The target was a bacterial HIRAN domain-containing protein.

Target sequence: MYEPSRVLLSFHIAGFQYADGALVLGDLKAGDKLTLCAERDNPHDPEAVAIYYGKTKLGYVPGNEVGPLSLMMYYGHEDVFEARVQQVAPERSPWHQVRVGLYVVDAR

Starting antibody Fv, with heavy (HC) and light (LC) chains each numbered sequentially: VH: EVQLVQSGAEVKKPGSSVKVSCKASGYTITKYGTHWVRQAPGQGLEWIGEINPAWDYTNYNQKFKDRATLTVDKSTSTAYMELSSLRSEDTAVYYCARTTPFYTYPPSLDIWGQGTLVTVSS VL: DIQMTQSPSSVSASVGDRVTITCKASQGISNYLAWYQQKPGKSPKLLIYAASPLASGVPSRFSDSGSGTDFTLTISSLQPEDFATYFCQQSYDDVLTFGGGTKVEIK

Structure prediction before any mutation:
Amino acid sequence: MYEPSRVLLSFHIAGFQYADGALVLGDLKAGDKLTLCAERDNPHDPEAVAIYYGKTKLGYVPGNEVGPLSLMMYYGHEDVFEARVQQVAPERSPWHQVRVGLYVVDAR
Amino acid sequence: EVQLVQSGAEVKKPGSSVKVSCKASGYTITKYGTHWVRQAPGQGLEWIGEINPAWDYTNYNQKFKDRATLTVDKSTSTAYMELSSLRSEDTAVYYCARTTPFYTYPPSLDIWGQGTLVTVSS
Amino acid sequence: DIQMTQSPSSVSASVGDRVTITCKASQGISNYLAWYQQKPGKSPKLLIYAASPLASGVPSRFSDSGSGTDFTLTISSLQPEDFATYFCQQSYDDVLTFGGGTKVEIK
């Protein structure tokens, strides 16, 4: 169980229903660490930030929330935050099954 | 070009069933959720349900759960909505629609079929 | 189910007017809202999703605001092609629901 004191963003993974999340859904637990990957060569959205569980792509940070995060990653500041699974709800629609928290890990 | 083309208008008697087809072109139907929405004459939009073959997922508005069946035929790239035990209040235009691509949040319906008028009359 | 209440049910306005349509959810839906335009005899067209981004090809005169339960769609300068009915739709719940619609008539 992972409940840090500073959350920057909380969202459902965008596009989860189209990625490979079904392969690992049974393994995902609250508090699991996720990896963010800027996709600067994405032809649909150069600001896109993909979300991975290990080597498995789960989807994206929602486009309406990604701008500031994408900018920080462009300038190499991703080490001040971490992404973790906040909630897994396998009984809901695929786009609602995984909620992610982006947390501050450095108080300064 | 991405489009959804639906089957033609139908006239049905009360108590019968209708099966509306929705053929997808320009994309792989099994990679997207397909939604069904109806609109009674002069009325608003009413969601019937969705099917997402990649997840083996189907969900229905509780109002239609016992009468509606959503399916997808991968080989013909066609989604189907079957509504049984038809009543006069089921008279409506029935639409199929595709969900937006993988980075969009929340789910939104960006491609719609042209609609299929189903008339239920005695 | 989450009920979506739109107001007004209709509005008549002149070309160039600012038009505002409201949508109220029966419970908090965060920003899980989309807006659609439907012209007579046509299927709906997505305008705005995630209560913020315009869909591809949608003119910048369309904008939205709000979160939680109260949302607005604004047409900053009404054009003749904006004659249509507008619907909001929530996706906070797995059961999608639409507002009752707002018919915009051009004088």

Every structure and binding outcome here was predicted, not measured.

The first step changed HC tyrosine 103 to lysine in CDR-H3, where the ring had rested against target Tyr60. The edit strengthened predicted binding, and this variant became the template, the design on which further edits were made. The lysine kept the Tyr60 contact and added a main-chain hydrogen bond with target Gly15, while HC Tyr105 and LC Asn31 picked up target Asn64. The loop probably seated better without the ring.

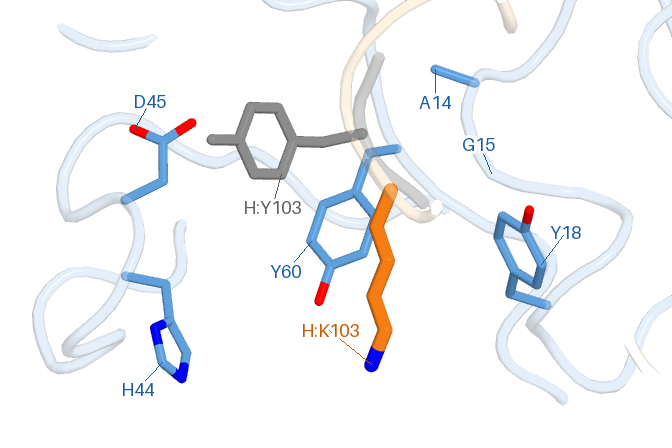
HC tyrosine 103 (gray, old) to lysine (orange, new), with target residues including Gly15, Tyr18 and Tyr60 in blue. Dashes in these pictures mark polar contacts in a single prediction; the discussion ignores those that don't recur across predictions.

Next came HC proline 101 to leucine, at a CDR-H3 position that only grazed target Tyr18. Computationally, this variant bound far less favorably than the template. It could not be placed reliably on the target, suggesting that the proline mattered for loop shape more than for contact.

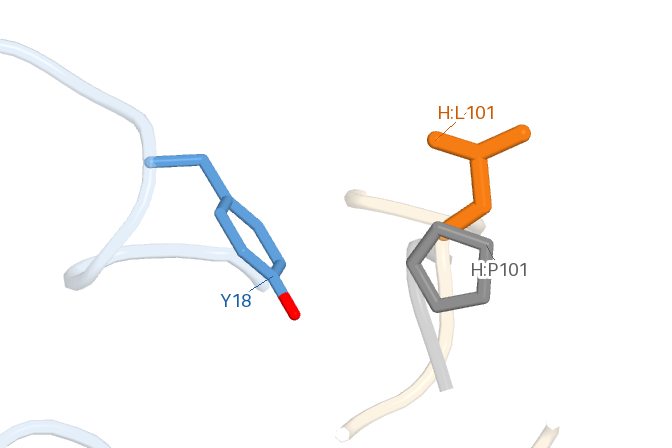
HC proline 101 to leucine, beside target Tyr18.

The third step paired HC threonine 100 to serine with HC lysine 103 to valine. The threonine's backbone had bonded to target Tyr18, and the lysine had engaged target Gly15 and Tyr60. The verdict was improved predicted binding, and both edits entered the template. Those contacts survived, the valine also packed against Tyr18, and HC Thr99 gained a backbone hydrogen bond to it. A closer fit around that tyrosine may explain the gain, though neither edit was tested alone.

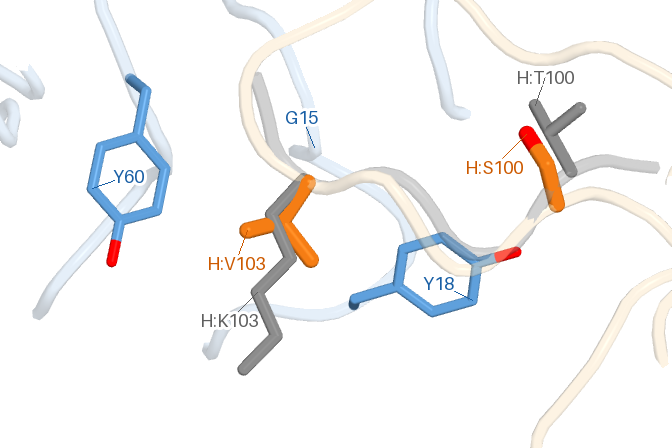
HC threonine 100 to serine and lysine 103 to valine, with target Gly15, Tyr18 and Tyr60.

HC tyrosine 32 to phenylalanine, threonine 99 to aspartate and proline 107 to isoleucine followed. The first two positions had contacted target Tyr18, and the proline had lain against target Trp95. Together the edits greatly weakened predicted binding. The aspartate bonded to Tyr18 and the isoleucine still met Trp95, but the phenylalanine scarcely reached Tyr18, and HC Trp55 lost target Gln97. Looser packing or a partly buried charge could have been responsible.

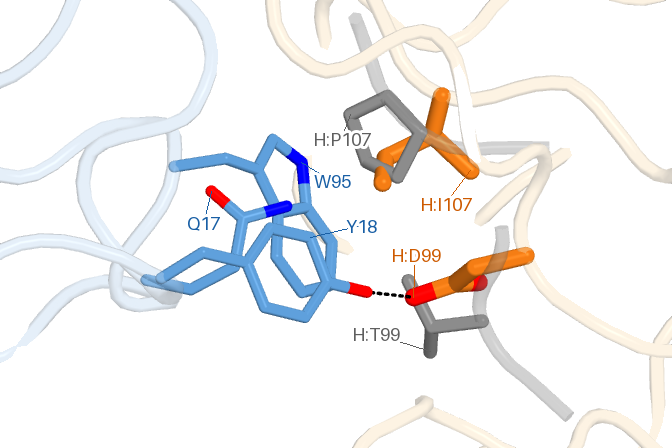
HC threonine 99 to aspartate and proline 107 to isoleucine, with target Gln17, Tyr18 and Trp95.

The fifth step combined HC proline 101 to tyrosine, HC tyrosine 105 to valine and LC serine 91 to phenylalanine. On the target, the old residues had respectively brushed Tyr18, packed against Gly63 and made a backbone bond to His96. In the model, this variant bound much less well than the template. The His96 bond persisted, but the valine only skimmed target Ala14, and neither new ring gained real packing. Disturbance of CDR-H3 was a plausible cause.

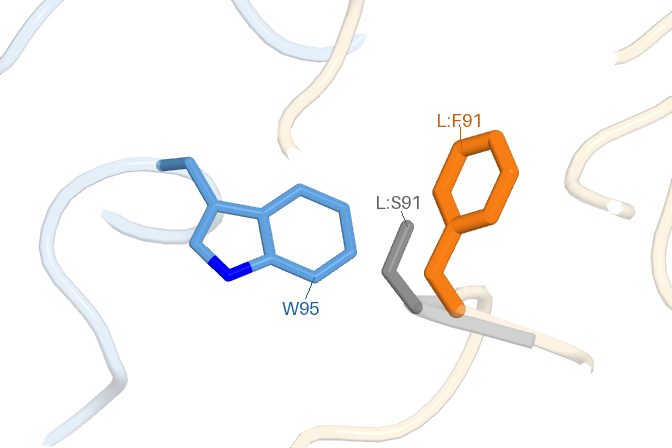
LC serine 91 to phenylalanine, beside target Trp95.

In CDR-H2, HC tyrosine 57 to histidine replaced a ring that lay across target Arg92, Ser93 and Pro94 and bonded to the Ser93 backbone. The computed verdict was reduced binding. Histidine kept the packing against Arg92 and Ser93 but lost Pro94 and the hydrogen bond, presumably for lack of reach. New contacts from HC Asn52 and Thr99 did not make up the difference.

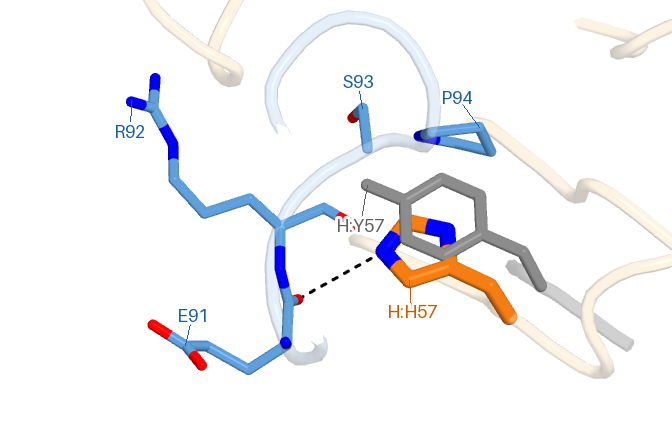
HC tyrosine 57 to histidine, with target Arg92, Ser93 and Pro94.

HC tyrosine 57 to leucine removed the same ring from the same stretch of target. This sharply weakened predicted binding and left no dependable pose. Leucine has neither a flat face nor a hydroxyl, so hydrophobicity alone was apparently insufficient here.

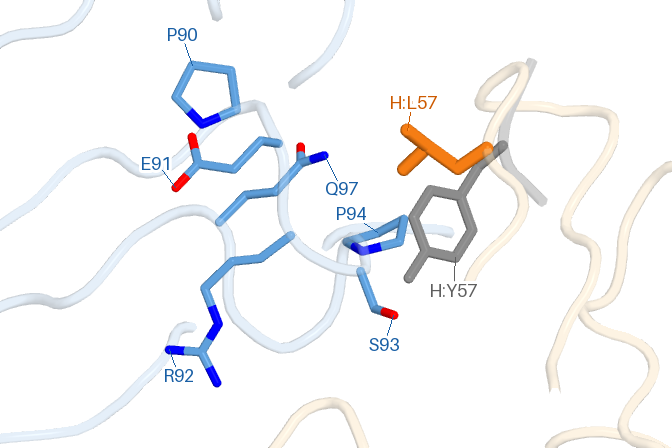
HC tyrosine 57 to leucine, with target Pro90 through Pro94 and Gln97.

The eighth step made HC serine 100 to proline and HC valine 103 to asparagine, at residues that between them had held target Gly15, Tyr18 and Tyr60. Computationally, the pair compared very unfavorably with the template, and its placement was uncertain. Proline removes a backbone amide hydrogen and asparagine would put a polar group between aromatic rings; either might have unsettled the loop.

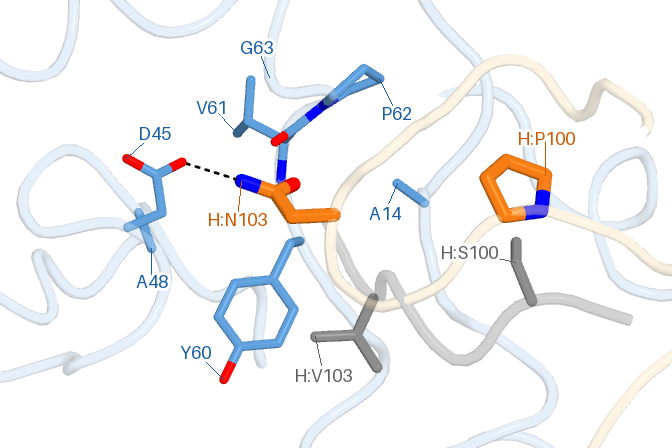
HC serine 100 to proline and valine 103 to asparagine, with target residues including Ala14, Asp45 and Tyr60.

LC asparagine 31 to tyrosine altered a CDR-L1 residue that had packed only against target Asn64. The prediction was improved binding, and the edit joined the template. The tyrosine spread over target Pro62, Asn64 and Glu65 and hydrogen-bonded to Glu65. A long ring with a polar tip seemed well suited to covering a proline while reaching an acidic residue.

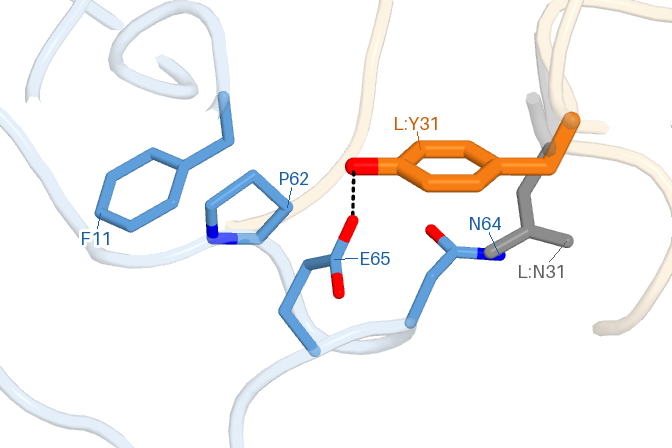
LC asparagine 31 to tyrosine, with target Pro62, Asn64 and Glu65.

Next door, LC tyrosine 32 to serine shortened a side chain that had hydrogen-bonded to target His12. The edit weakened modelled binding. Serine found no consistent partner, and LC Tyr92 lost its backbone bond to target Arg92, so the missing ring may also have braced CDR-L3.

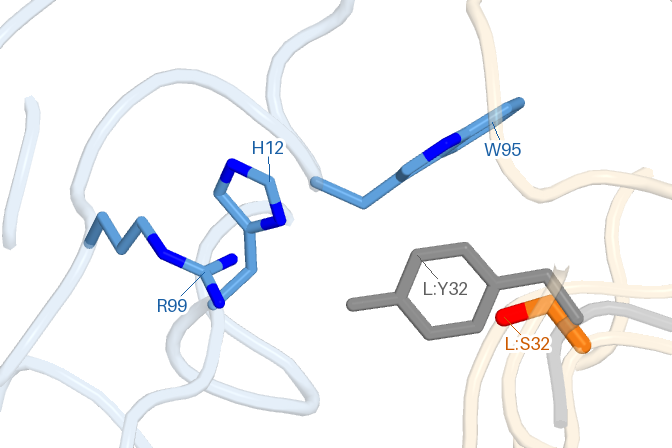
LC tyrosine 32 to serine, with target His12, Trp95 and Arg99.

The eleventh step brought together HC valine 103 to lysine, LC tyrosine 92 to asparagine and LC aspartate 93 to tyrosine. The valine had contacted target Gly15, Tyr18 and Tyr60; the old tyrosine had made backbone bonds to target Arg92 and His96, which the aspartate merely brushed. This variant was computed to bind better than the template and replaced it. The lysine gave up the Tyr18 packing and the LC contacts stayed the same, so the contacts did not explain the gain or single out an edit.

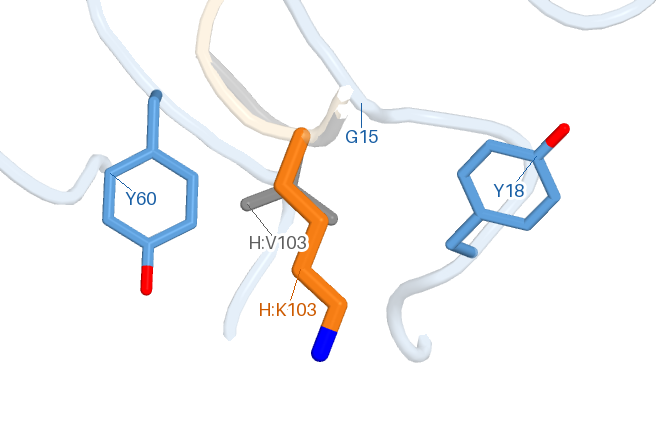
HC valine 103 to lysine, with target Gly15, Tyr18 and Tyr60.

HC tyrosine 32 to leucine exchanged the CDR-H1 ring that leaned on target Tyr18. The verdict was essentially unchanged predicted binding, and the template kept its tyrosine. Leucine packed against Tyr18 too, suggesting that this contact needed nonpolar bulk more than aromaticity.

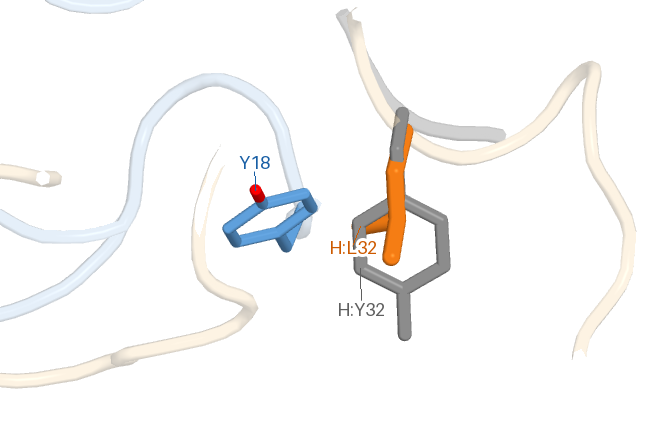
HC tyrosine 32 to leucine, beside target Tyr18.

Then came HC tryptophan 55 to methionine, HC tyrosine 57 to valine and LC asparagine 92 to glycine. The tryptophan had nestled among target Phe16, Gln17, Ala22, Pro94 and Gln97, bonding to the Gln17 backbone. The tyrosine had covered target Arg92 through Pro94, and the asparagine's backbone had bonded to target Arg92 and His96. The combination severely weakened predicted binding. Methionine lost Gln97 and the hydrogen bond, valine made only glancing contacts, and glycine dropped the Arg92 bond. Shrinking both CDR-H2 rings probably contributed, though the effects could not be separated.

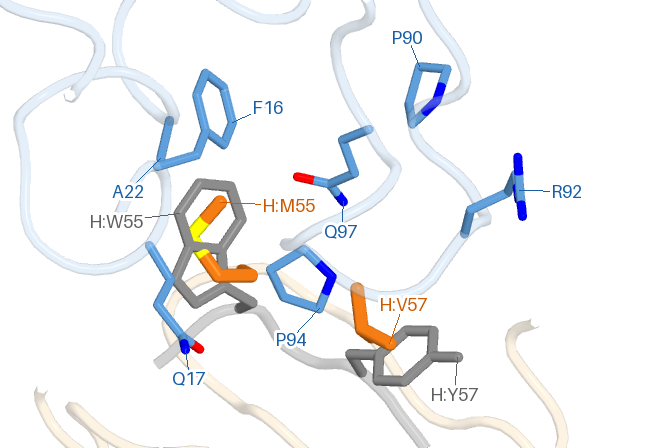
HC tryptophan 55 to methionine and tyrosine 57 to valine, with target residues including Phe16, Gln17, Arg92 and Pro94.

The fourteenth step coupled HC serine 100 to threonine with LC tyrosine 31 to tryptophan. The serine's backbone had bonded to target Tyr18, and the tyrosine had covered target Pro62, Asn64 and Glu65. Computationally, the variant bound far worse than the template, with no trustworthy pose. Because threonine had been accommodated in the starting design, suspicion fell on the bulkier indole, although it was not tested alone.

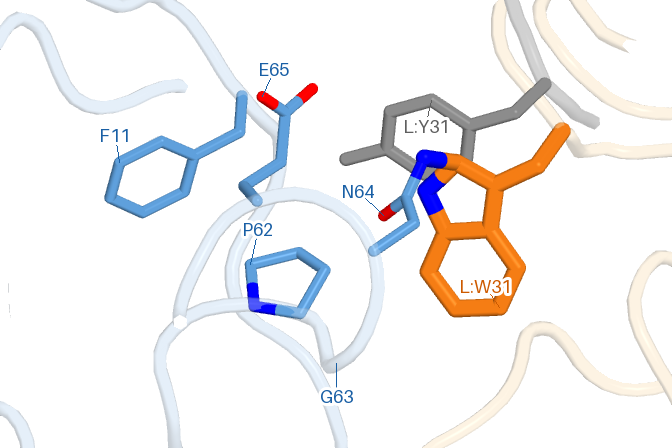
LC tyrosine 31 to tryptophan, with target Phe11 and Pro62 through Glu65.

LC tyrosine 31 to isoleucine took the same ring off target Pro62, Asn64 and Glu65. The modelled result was reduced binding. Isoleucine still touched Asn64 and Glu65 but lost Pro62 and the hydrogen bond, and LC Tyr32 let go of target His12. The branched side chain was probably too short, and it had no donor to offer.

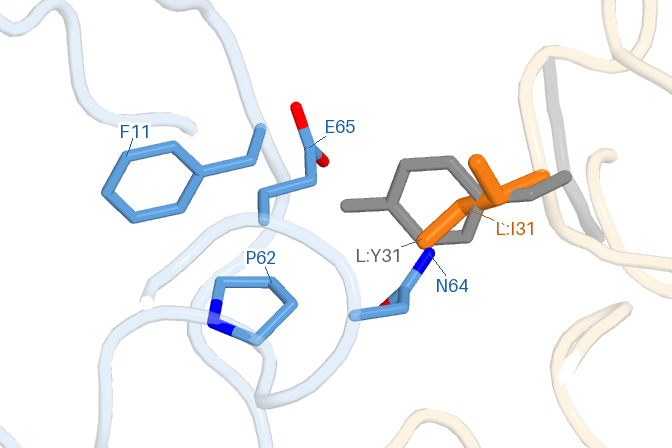
LC tyrosine 31 to isoleucine, with target Pro62, Asn64 and Glu65.

Another step combined HC tyrosine 105 to glutamine, HC proline 107 to leucine and LC tyrosine 31 to histidine. On the target, the first had packed against Gly63 and Asn64, the second against Trp95, and the third against Pro62, Asn64 and Glu65. These edits greatly weakened predicted binding. Leucine retained Trp95, but glutamine made only faint contacts and histidine engaged Asn64 alone. LC hydrogen bonds from Tyr32, Ala50 and Asn92 also disappeared, suggesting a broader loosening of that chain's hold.

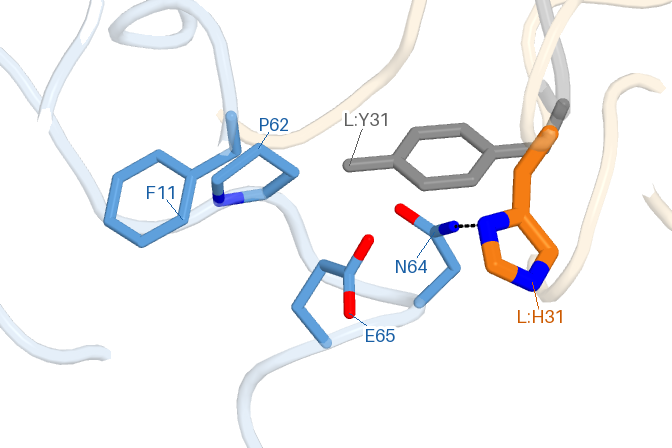
LC tyrosine 31 to histidine, with target Pro62, Asn64 and Glu65.

The best design of the series was the template from the eleventh step, which differed from the start by HC Ser100 and Lys103 and LC Tyr31, Asn92 and Tyr93. It was predicted to bind far better than the start, with a confidently modelled interface.

Its sequence: VH: EVQLVQSGAEVKKPGSSVKVSCKASGYTITKYGTHWVRQAPGQGLEWIGEINPAWDYTNYNQKFKDRATLTVDKSTSTAYMELSSLRSEDTAVYYCARTSPFKTYPPSLDIWGQGTLVTVSS VL: DIQMTQSPSSVSASVGDRVTITCKASQGISYYLAWYQQKPGKSPKLLIYAASPLASGVPSRFSDSGSGTDFTLTISSLQPEDFATYFCQQSNYDVLTFGGGTKVEIK

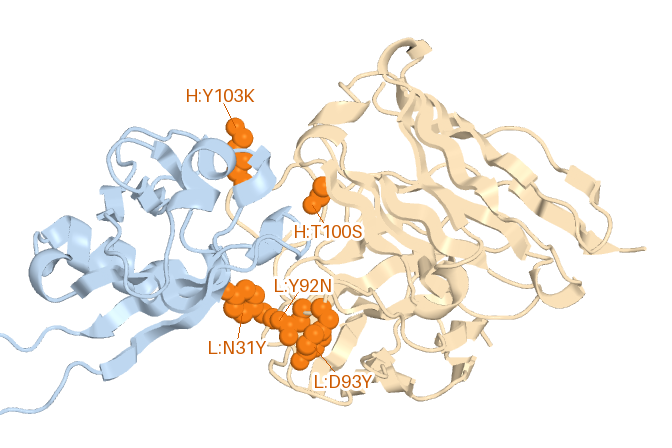
The whole final complex, with the target pale blue, the binder pale orange and side chains that differ from the start as orange spheres.

Overall, the predictions favored aromatic side chains that both packed and hydrogen-bonded: HC Trp55 by target Phe16 and Gln17, HC Tyr57 along target Arg92 to Pro94, LC Tyr31 over target Pro62, Asn64 and Glu65, and LC Tyr32 at target His12. Every single replacement of those tyrosines lowered predicted binding, whereas HC position 32, which only packed, accepted leucine. LC Asp94 supplied a salt bridge to target Arg92 and HC Thr104 a hydrogen bond to target Asp45, though neither was varied.

In CDR-H3, the models favored keeping the backbone against target Gly15 and Tyr18, with a small hydroxyl residue at HC 100, proline at HC 101, and lysine or valine at HC 103. HC Tyr105 and Pro107 also looked worth keeping, though they, like HC Trp55, were changed only in combinations. The predictions argued against shrinking the hydrogen-bonding rings, replacing the loop's prolines with larger residues, and assuming that a residue with little target contact was free to change.